Biochemist: The target is a YrhB domain-containing protein from Streptomyces: MLNHGEALRVAEALLQQERGPYDPELVIDYENAEIRGGLLIAPFNSPEYLESRDPQDMLLDCWPILVDLKSGKARLGTIEDRQLWQEE

The starting nanobody is: QVQLQESGGGLVQAGGSLRLSCAASGTTIEFYLTGWYRQAPGKEREFVAAISRYGETLYADSVKGRFTISRDNAKNTVYLQMNSLKPEDTAVYYCAVGRGRFRSIRDFNYWGQGTQVTVSS

Co-folded model of the target and the binder:
């Protein structure tokens, strides 16, 4: 079972693997990463947006990375996963 | 090689309508952020409208309720329907694409050559 630091390293690796040749720099929003229900939920965006929090800097379609703590498997979230990171 | 070709500009009287088209080649715009900017003489280029890959739209306050952005994926074309035109809308209108999975409206990486829209009183 992954601890928080191990899960973040998995998320970082996936993020760089998913970055395409036309994509800007992508970084994990560590301050808003959280563990829920056996998942690490790791938001990400551009360094510019994480610093400014200006909506015009926000990269669109950046759904949090999901890391299953038991299996160690990770994937990018999709809009269909939004209940995993929304307040109940 | 990504190319964007705007069309549909011209001269129109205030209160009139125009529809701008932007035909893309070298990329499939269905998967990318696409938008319109405009630039009036002596002014900075300003954001007008954008549509995300999932169909979410964003508009500048100055055009909300008057302009509508849309996309025809079969024609690989984005449109800007401009209604209730004002002289203040006079500008060169540029189509833009953010090729890449993750882009902001400040980070378009491909631009068209522009089409002139002139609104007379």
């Amino acid at each position: 079972m992954l601890n928080h630091g191990e899960a973040l390293r998995v998320a970082e690796a996936l993020l760089q693997q998913e970055r395409g040749p036309y994509d800007p720099e992508l970084v994990i929003d560590y301050e808003n990463a959280e563990i829920r229900g056996g998942l690490l939920i790791a938001p990400f965006n551009s360094p510019e947006y994480l610093e400014s929090r200006d909506p015009q800097d926000m990269l669109l379609d950046c759904w949090p990375i999901l890391v299953d703590l038991k299996s160690g498997k990770a994937r990018l979230g999709t809009i269909e996963d939004r209940q995993l990171w929304q307040e109940e | 090689q990504v190319q964007l070709q705007e069309s549909g500009g011209g001269l129109v009287q205030a209160g009139g309508s125009l529809r701008l088209s932007c035909a893309a080649s070298g990329t499939t715009i269905e998967f990318y952020l696409t938008g319109w900017y405009r630039q009036a003489p002596g002014k900075e280029r300003e954001f007008v409208a954008a549509i995300s890959r999932y169909g979410e739209t964003l508009y500048a306050d100055s055009v909300k309720g008057r302009f509508t952005i849309s996309r025809d994926n079969a024609k690989n074309t984005v449109y800007l329907q401009m209604n209730s035109l004002k002289p203040e809308d006079t500008a060169v209108y540029y189509c833009a694409v953010g090729r890449g999975r993750f882009r902001s409206i400040r980070d378009f990486n491909y631009w068209g050559q522009g089409t002139q829209v002139t609104v007379s009183s």

Structural biologist: Every structure here is predicted, and every verdict on binding is computed from those structures rather than measured.

Biochemist: Numbering sequentially along each chain, what does R106M in the binder's CDR3 do?

Structural biologist: Arg106 forms salt bridges with target Asp54 and Asp57, and both hydrogen-bonds to and rests against target Gln56. By the model, the mutant is less likely to bind. It has no reliable pose, perhaps because neutral methionine cannot pair with those acids.

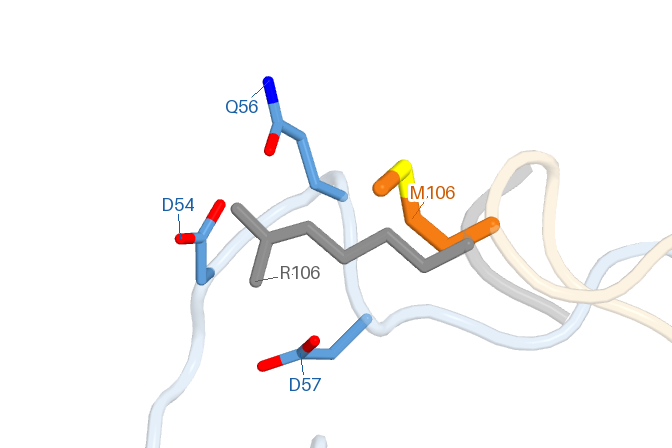
R106M beside target Asp54, Gln56 and Asp57, with the old side chain gray, the new one orange and target residues blue. Dashes in these pictures mark polar contacts in a single prediction; some don't hold up in repeat predictions, and the text doesn't count them.

Biochemist: What about Y110M, also in CDR3?

Structural biologist: Tyr110 only grazes target Tyr22. The predicted chance of binding is about the same, so the starting design remains the incumbent. Methionine makes no lasting contact, suggesting that the graze contributes little.

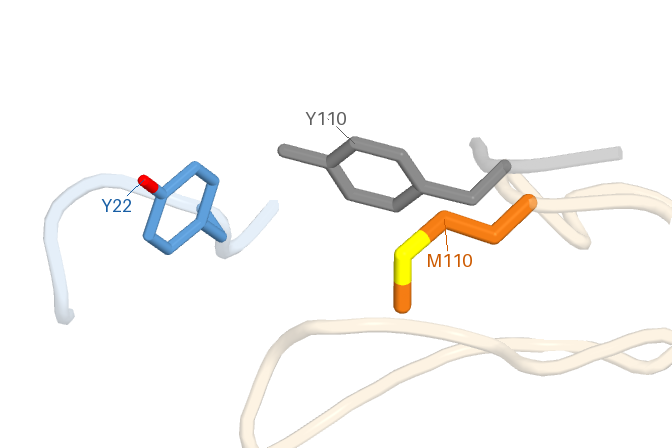
Y110M near target Tyr22.

Biochemist: And R106L?

Structural biologist: This replaces the arginine bridging target Asp54 and Asp57. Binding is less likely, by the model. The binder cannot be placed confidently, and a greasy leucine presumably suits that acidic patch poorly.

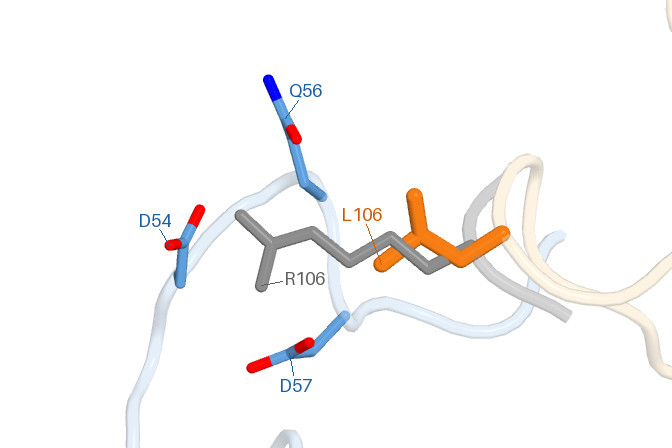
R106L with target Asp54, Gln56 and Asp57.

Biochemist: How does R106H fare?

Structural biologist: The same salt bridges and the hydrogen bond to target Gln56 are in play. The model rates this mutant less likely to bind, with no trustworthy pose. Histidine is shorter and mostly neutral, so it probably cannot stand in for arginine.

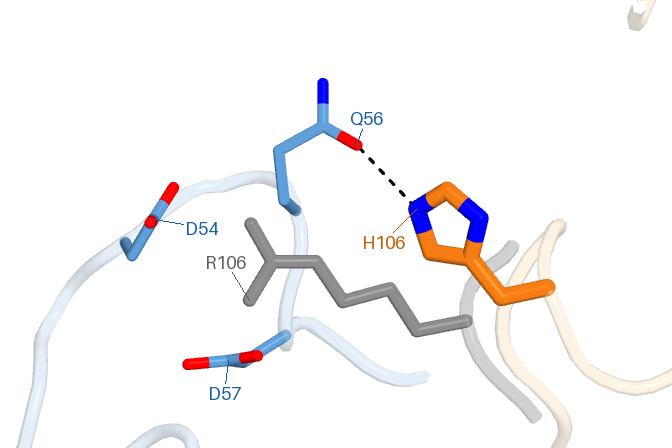
R106H with target Asp54, Gln56 and Asp57.

Biochemist: What happens with F102Y in CDR3?

Structural biologist: Phe102 nestles among target Asp23, Leu26, Phe44, Leu59, Asp61 and Cys62, and its backbone hydrogen-bonds to Asp23. The mutant is more likely to bind, by the model, and becomes the incumbent. Tyrosine keeps most of that packing and adds target Pro24, giving up Leu59 and the backbone bond.

Nearby, binder Arg101 switches its salt bridge from target Glu18 to Asp23 and bonds to Glu18's backbone. Binder Leu33 and Arg99 leave target Leu60 and Tyr22, respectively. A hydroxyl-tipped ring may suit this partly polar pocket, though the surrounding shifts could matter too.

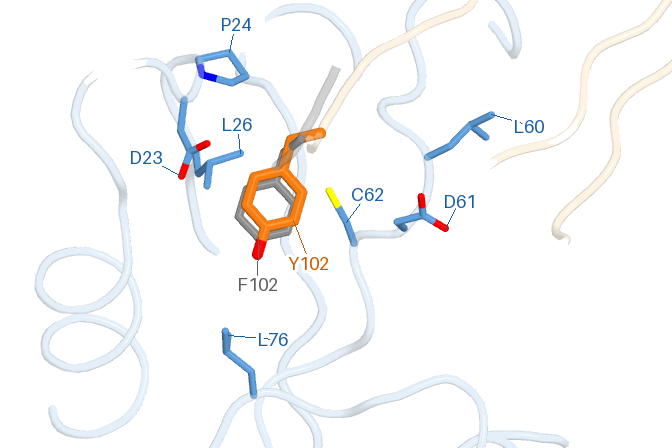
F102Y among target residues including Asp23, Pro24, Leu26 and Cys62.

Biochemist: On that background, what does R106Q do?

Structural biologist: Arg106 still pairs with target Asp54 and Asp57, and now bonds to the backbone of target Gln56. Binding becomes less likely in the model. Glutamine hydrogen-bonds to target Gln56 and Asp57 but forms no salt bridges, which suggests that the charge itself matters.

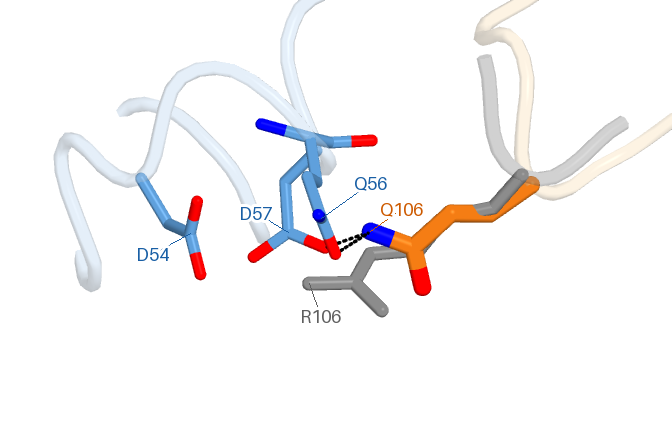
R106Q beside target Asp54, Gln56 and Asp57.

Biochemist: And Y102M?

Structural biologist: Tyr102 touches target Asp23, Pro24, Leu26, Phe44, Asp61 and Cys62. The model finds the mutant far less likely to bind. Methionine retains only Leu26, Phe44 and Cys62, while binder Ser104 loses target Asp57. A thin, flexible chain probably fills the pocket less well than a ring.

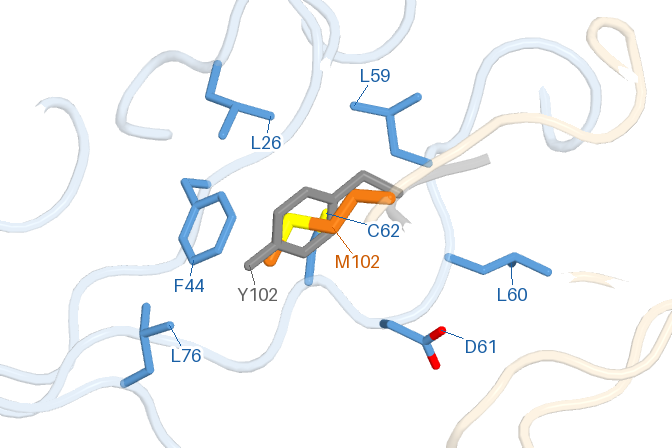
Y102M among target residues including Leu26, Phe44 and Cys62.

Biochemist: What about Y102S?

Structural biologist: This replaces the same ring, lodged against target Leu26, Phe44 and their neighbors. Binding is predicted to be far less likely. No dependable pose emerges, and serine is plausibly too small and polar to anchor the loop.

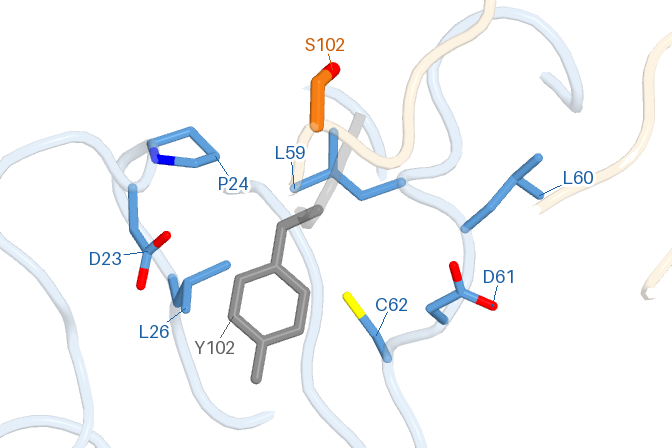
Y102S laid onto the earlier design's pose, near target Asp23, Pro24, Leu26 and Cys62.

Biochemist: Next door, how does R101H do?

Structural biologist: Arg101 lies against target Asp23, salt-bridges to it and bonds to the backbone of target Glu18. By the model, this mutant is far less likely to bind. His101 keeps just a bond from its backbone to Asp23. Binder Tyr102 trades target Pro24 for Leu59 and a backbone bond to Asp23, and binder Leu33 regains target Leu60. Those gains apparently cannot replace arginine's charge and reach.

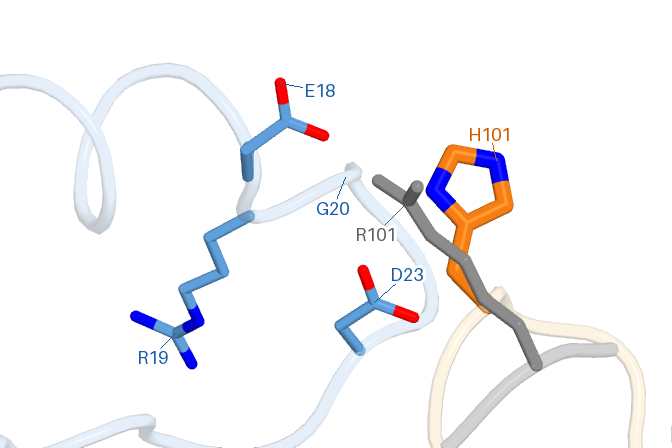
R101H with target Glu18, Arg19, Gly20 and Asp23.

Biochemist: What does I105V in CDR3 do?

Structural biologist: Ile105 leans on target Gln56. The model makes binding more likely, so the mutation is carried forward. Valine keeps that contact, and the binder's framework Phe47 now reaches the same glutamine, possibly because the smaller side chain allows a closer approach.

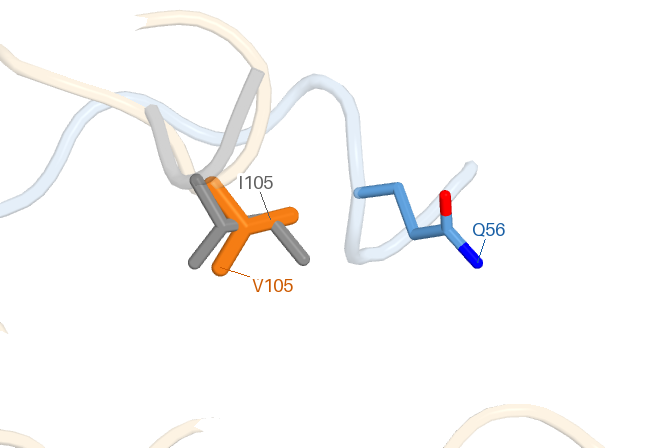
I105V beside target Gln56.

Biochemist: And L58Q in CDR2?

Structural biologist: Leu58 sits against target Pro55 and Gln56. This mutant comes out less likely to bind in the prediction. Glutamine bonds to Pro55's backbone, and binder Ser104 to that of target Gln56, but the lost nonpolar packing seems to be worth more.

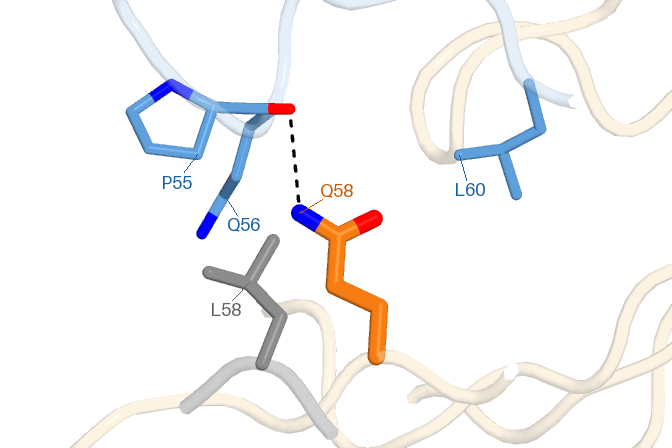
L58Q with target Pro55, Gln56 and Leu60.

Biochemist: How about Y102W?

Structural biologist: Tyr102 here contacts target Asp23, Pro24, Leu26, Phe44 and Cys62. The mutant is about as likely to bind, by the model, so tyrosine stays. Tryptophan keeps those contacts and adds target Leu59 and Leu76. The pocket appears to accept a larger ring without rewarding it.

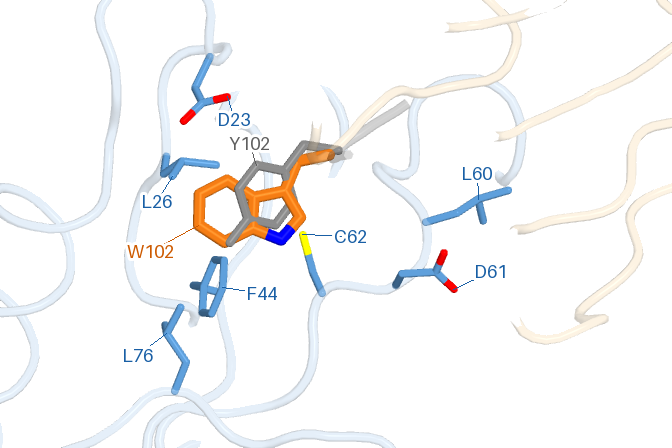
Y102W among target residues including Leu26, Phe44 and Leu76.

Biochemist: What happens with Y54F in CDR2?

Structural biologist: Binder Tyr54 rests on target Trp63 and Ile79. The modelled likelihood of binding hardly moves, and the incumbent stands. Phenylalanine touches both, plus target Asp61, so the hydroxyl looks dispensable.

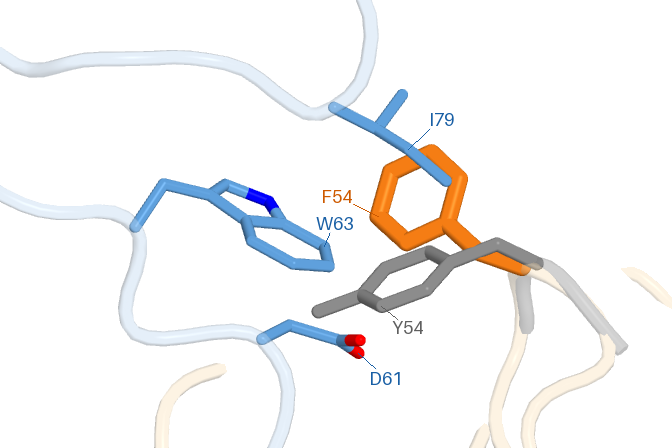
Y54F near target Asp61, Trp63 and Ile79, with the old binder laid onto the new pose.

Biochemist: And E56Q, in the same loop?

Structural biologist: Binder Glu56 has no stable contact, though in the starting design it lies near target Asp61, another negative charge. By the model, the mutant is more likely to bind, and it takes over as incumbent. The new glutamine bonds to Asp61's backbone and packs against target Trp63, while the backbone of binder Arg53 also bonds to Asp61. Removing the repulsion probably lets CDR2 settle there.

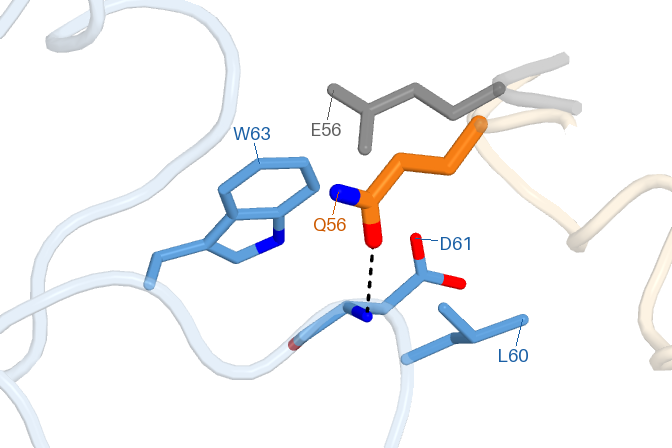
E56Q near target Leu60, Asp61 and Trp63, with the old binder laid onto the new pose.

Biochemist: What about T28D in CDR1?

Structural biologist: Thr28 makes no persistent contact with the target. Binding is predicted to be about equally likely, and threonine is kept. Aspartate finds no partner either, presumably because the position lies outside the interface.

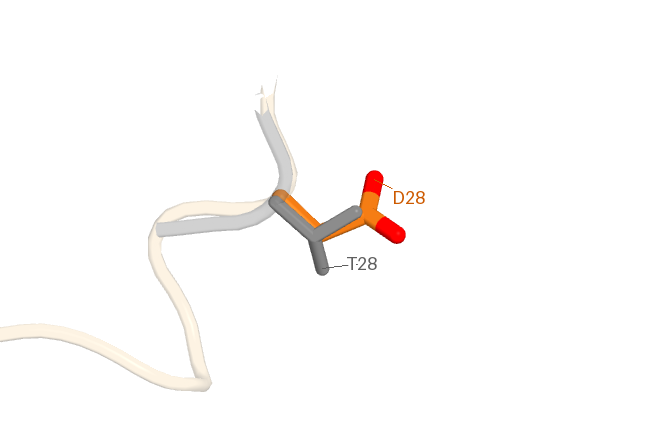
T28D, with no target residue close enough to draw.

Biochemist: How does Y54S fare?

Structural biologist: Binder Tyr54 now lies against target Asp61, Trp63 and Ile79. The model sees essentially no change in the chance of binding, so the incumbent holds. Serine gives up the packing but hydrogen-bonds to Asp61, which may compensate.

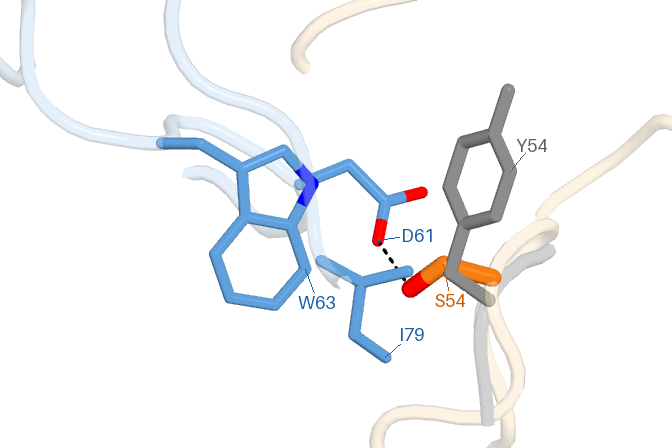
Y54S with target Asp61, Trp63 and Ile79.

Biochemist: What does R106S do?

Structural biologist: Arg106 bridges target Asp54 and Asp57 and rests on target Gln56. Binding becomes far less likely, by the model. Serine merely brushes target Gln56 and Asp57. Binder Arg101 also moves its salt bridge from target Asp23 back to Glu18, and binder Tyr102 loses target Pro24, while both gain backbone bonds to Asp23. Losing this charged anchor seems to shift other parts of CDR3.

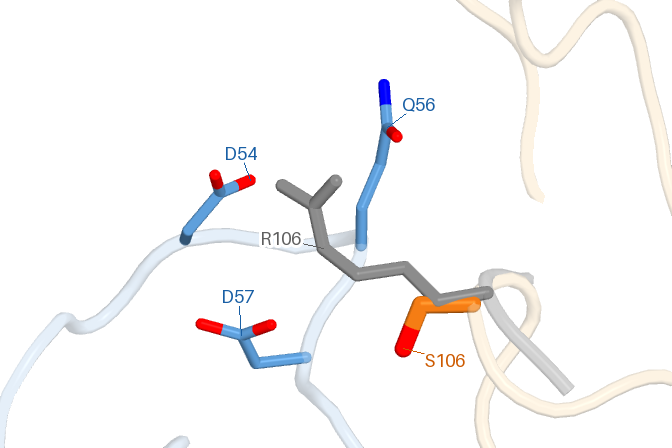
R106S beside target Asp54, Gln56 and Asp57.

Biochemist: And R106E?

Structural biologist: This reverses the charge paired with target Asp54 and Asp57. The model judges the mutant far less likely to bind. Glutamate only skims target Gln56, and binder Arg101 stops packing against target Asp23. Repulsion probably compounds the loss of the salt bridges.

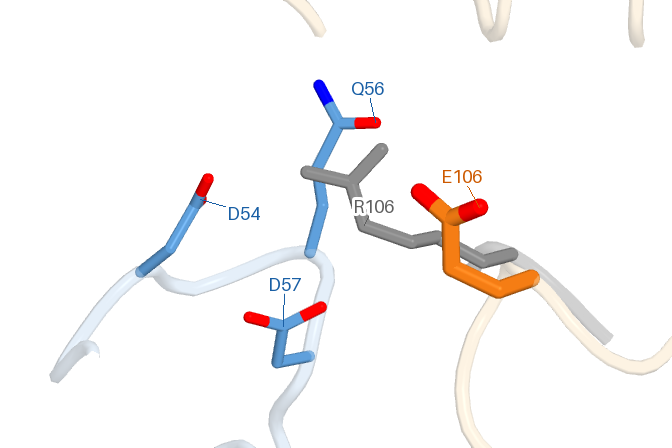
R106E beside target Asp54, Gln56 and Asp57.

Biochemist: Which design is best overall?

Structural biologist: The one carrying F102Y, I105V and E56Q. By the model it is far more likely to bind than the starting nanobody, and its interface is predicted with confidence.

Its sequence is: QVQLQESGGGLVQAGGSLRLSCAASGTTIEFYLTGWYRQAPGKEREFVAAISRYGQTLYADSVKGRFTISRDNAKNTVYLQMNSLKPEDTAVYYCAVGRGRYRSVRDFNYWGQGTQVTVSS

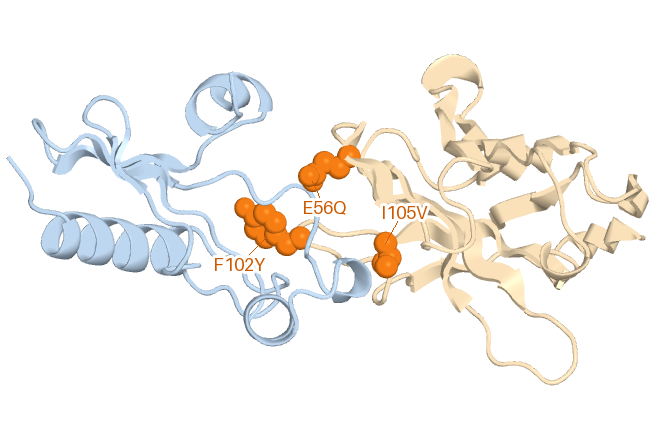
The final complex, with the target pale blue, the binder pale orange and side chains that differ from the start as orange spheres.

Biochemist: So what does this target want from a binder?

Structural biologist: The predictions favor a CDR3 with an aromatic ring between two positive anchors. Binder Arg101 pairs with target Asp23, and Arg106 with target Asp54 and Asp57. Tyrosine or tryptophan at 102 fills the pocket around target Leu26, Phe44 and Cys62.

Around that core, they prefer valine to isoleucine at binder 105, nonpolar leucine at 58 against target Pro55, and neutral glutamine at binder 56 beside target Asp61. Binder positions 28, 54 and 110 tolerate the mutations tried. The predictions argue against replacing either arginine, removing the ring at 102, swapping Leu58's packing for hydrogen bonds, or facing the target's aspartates with an acid.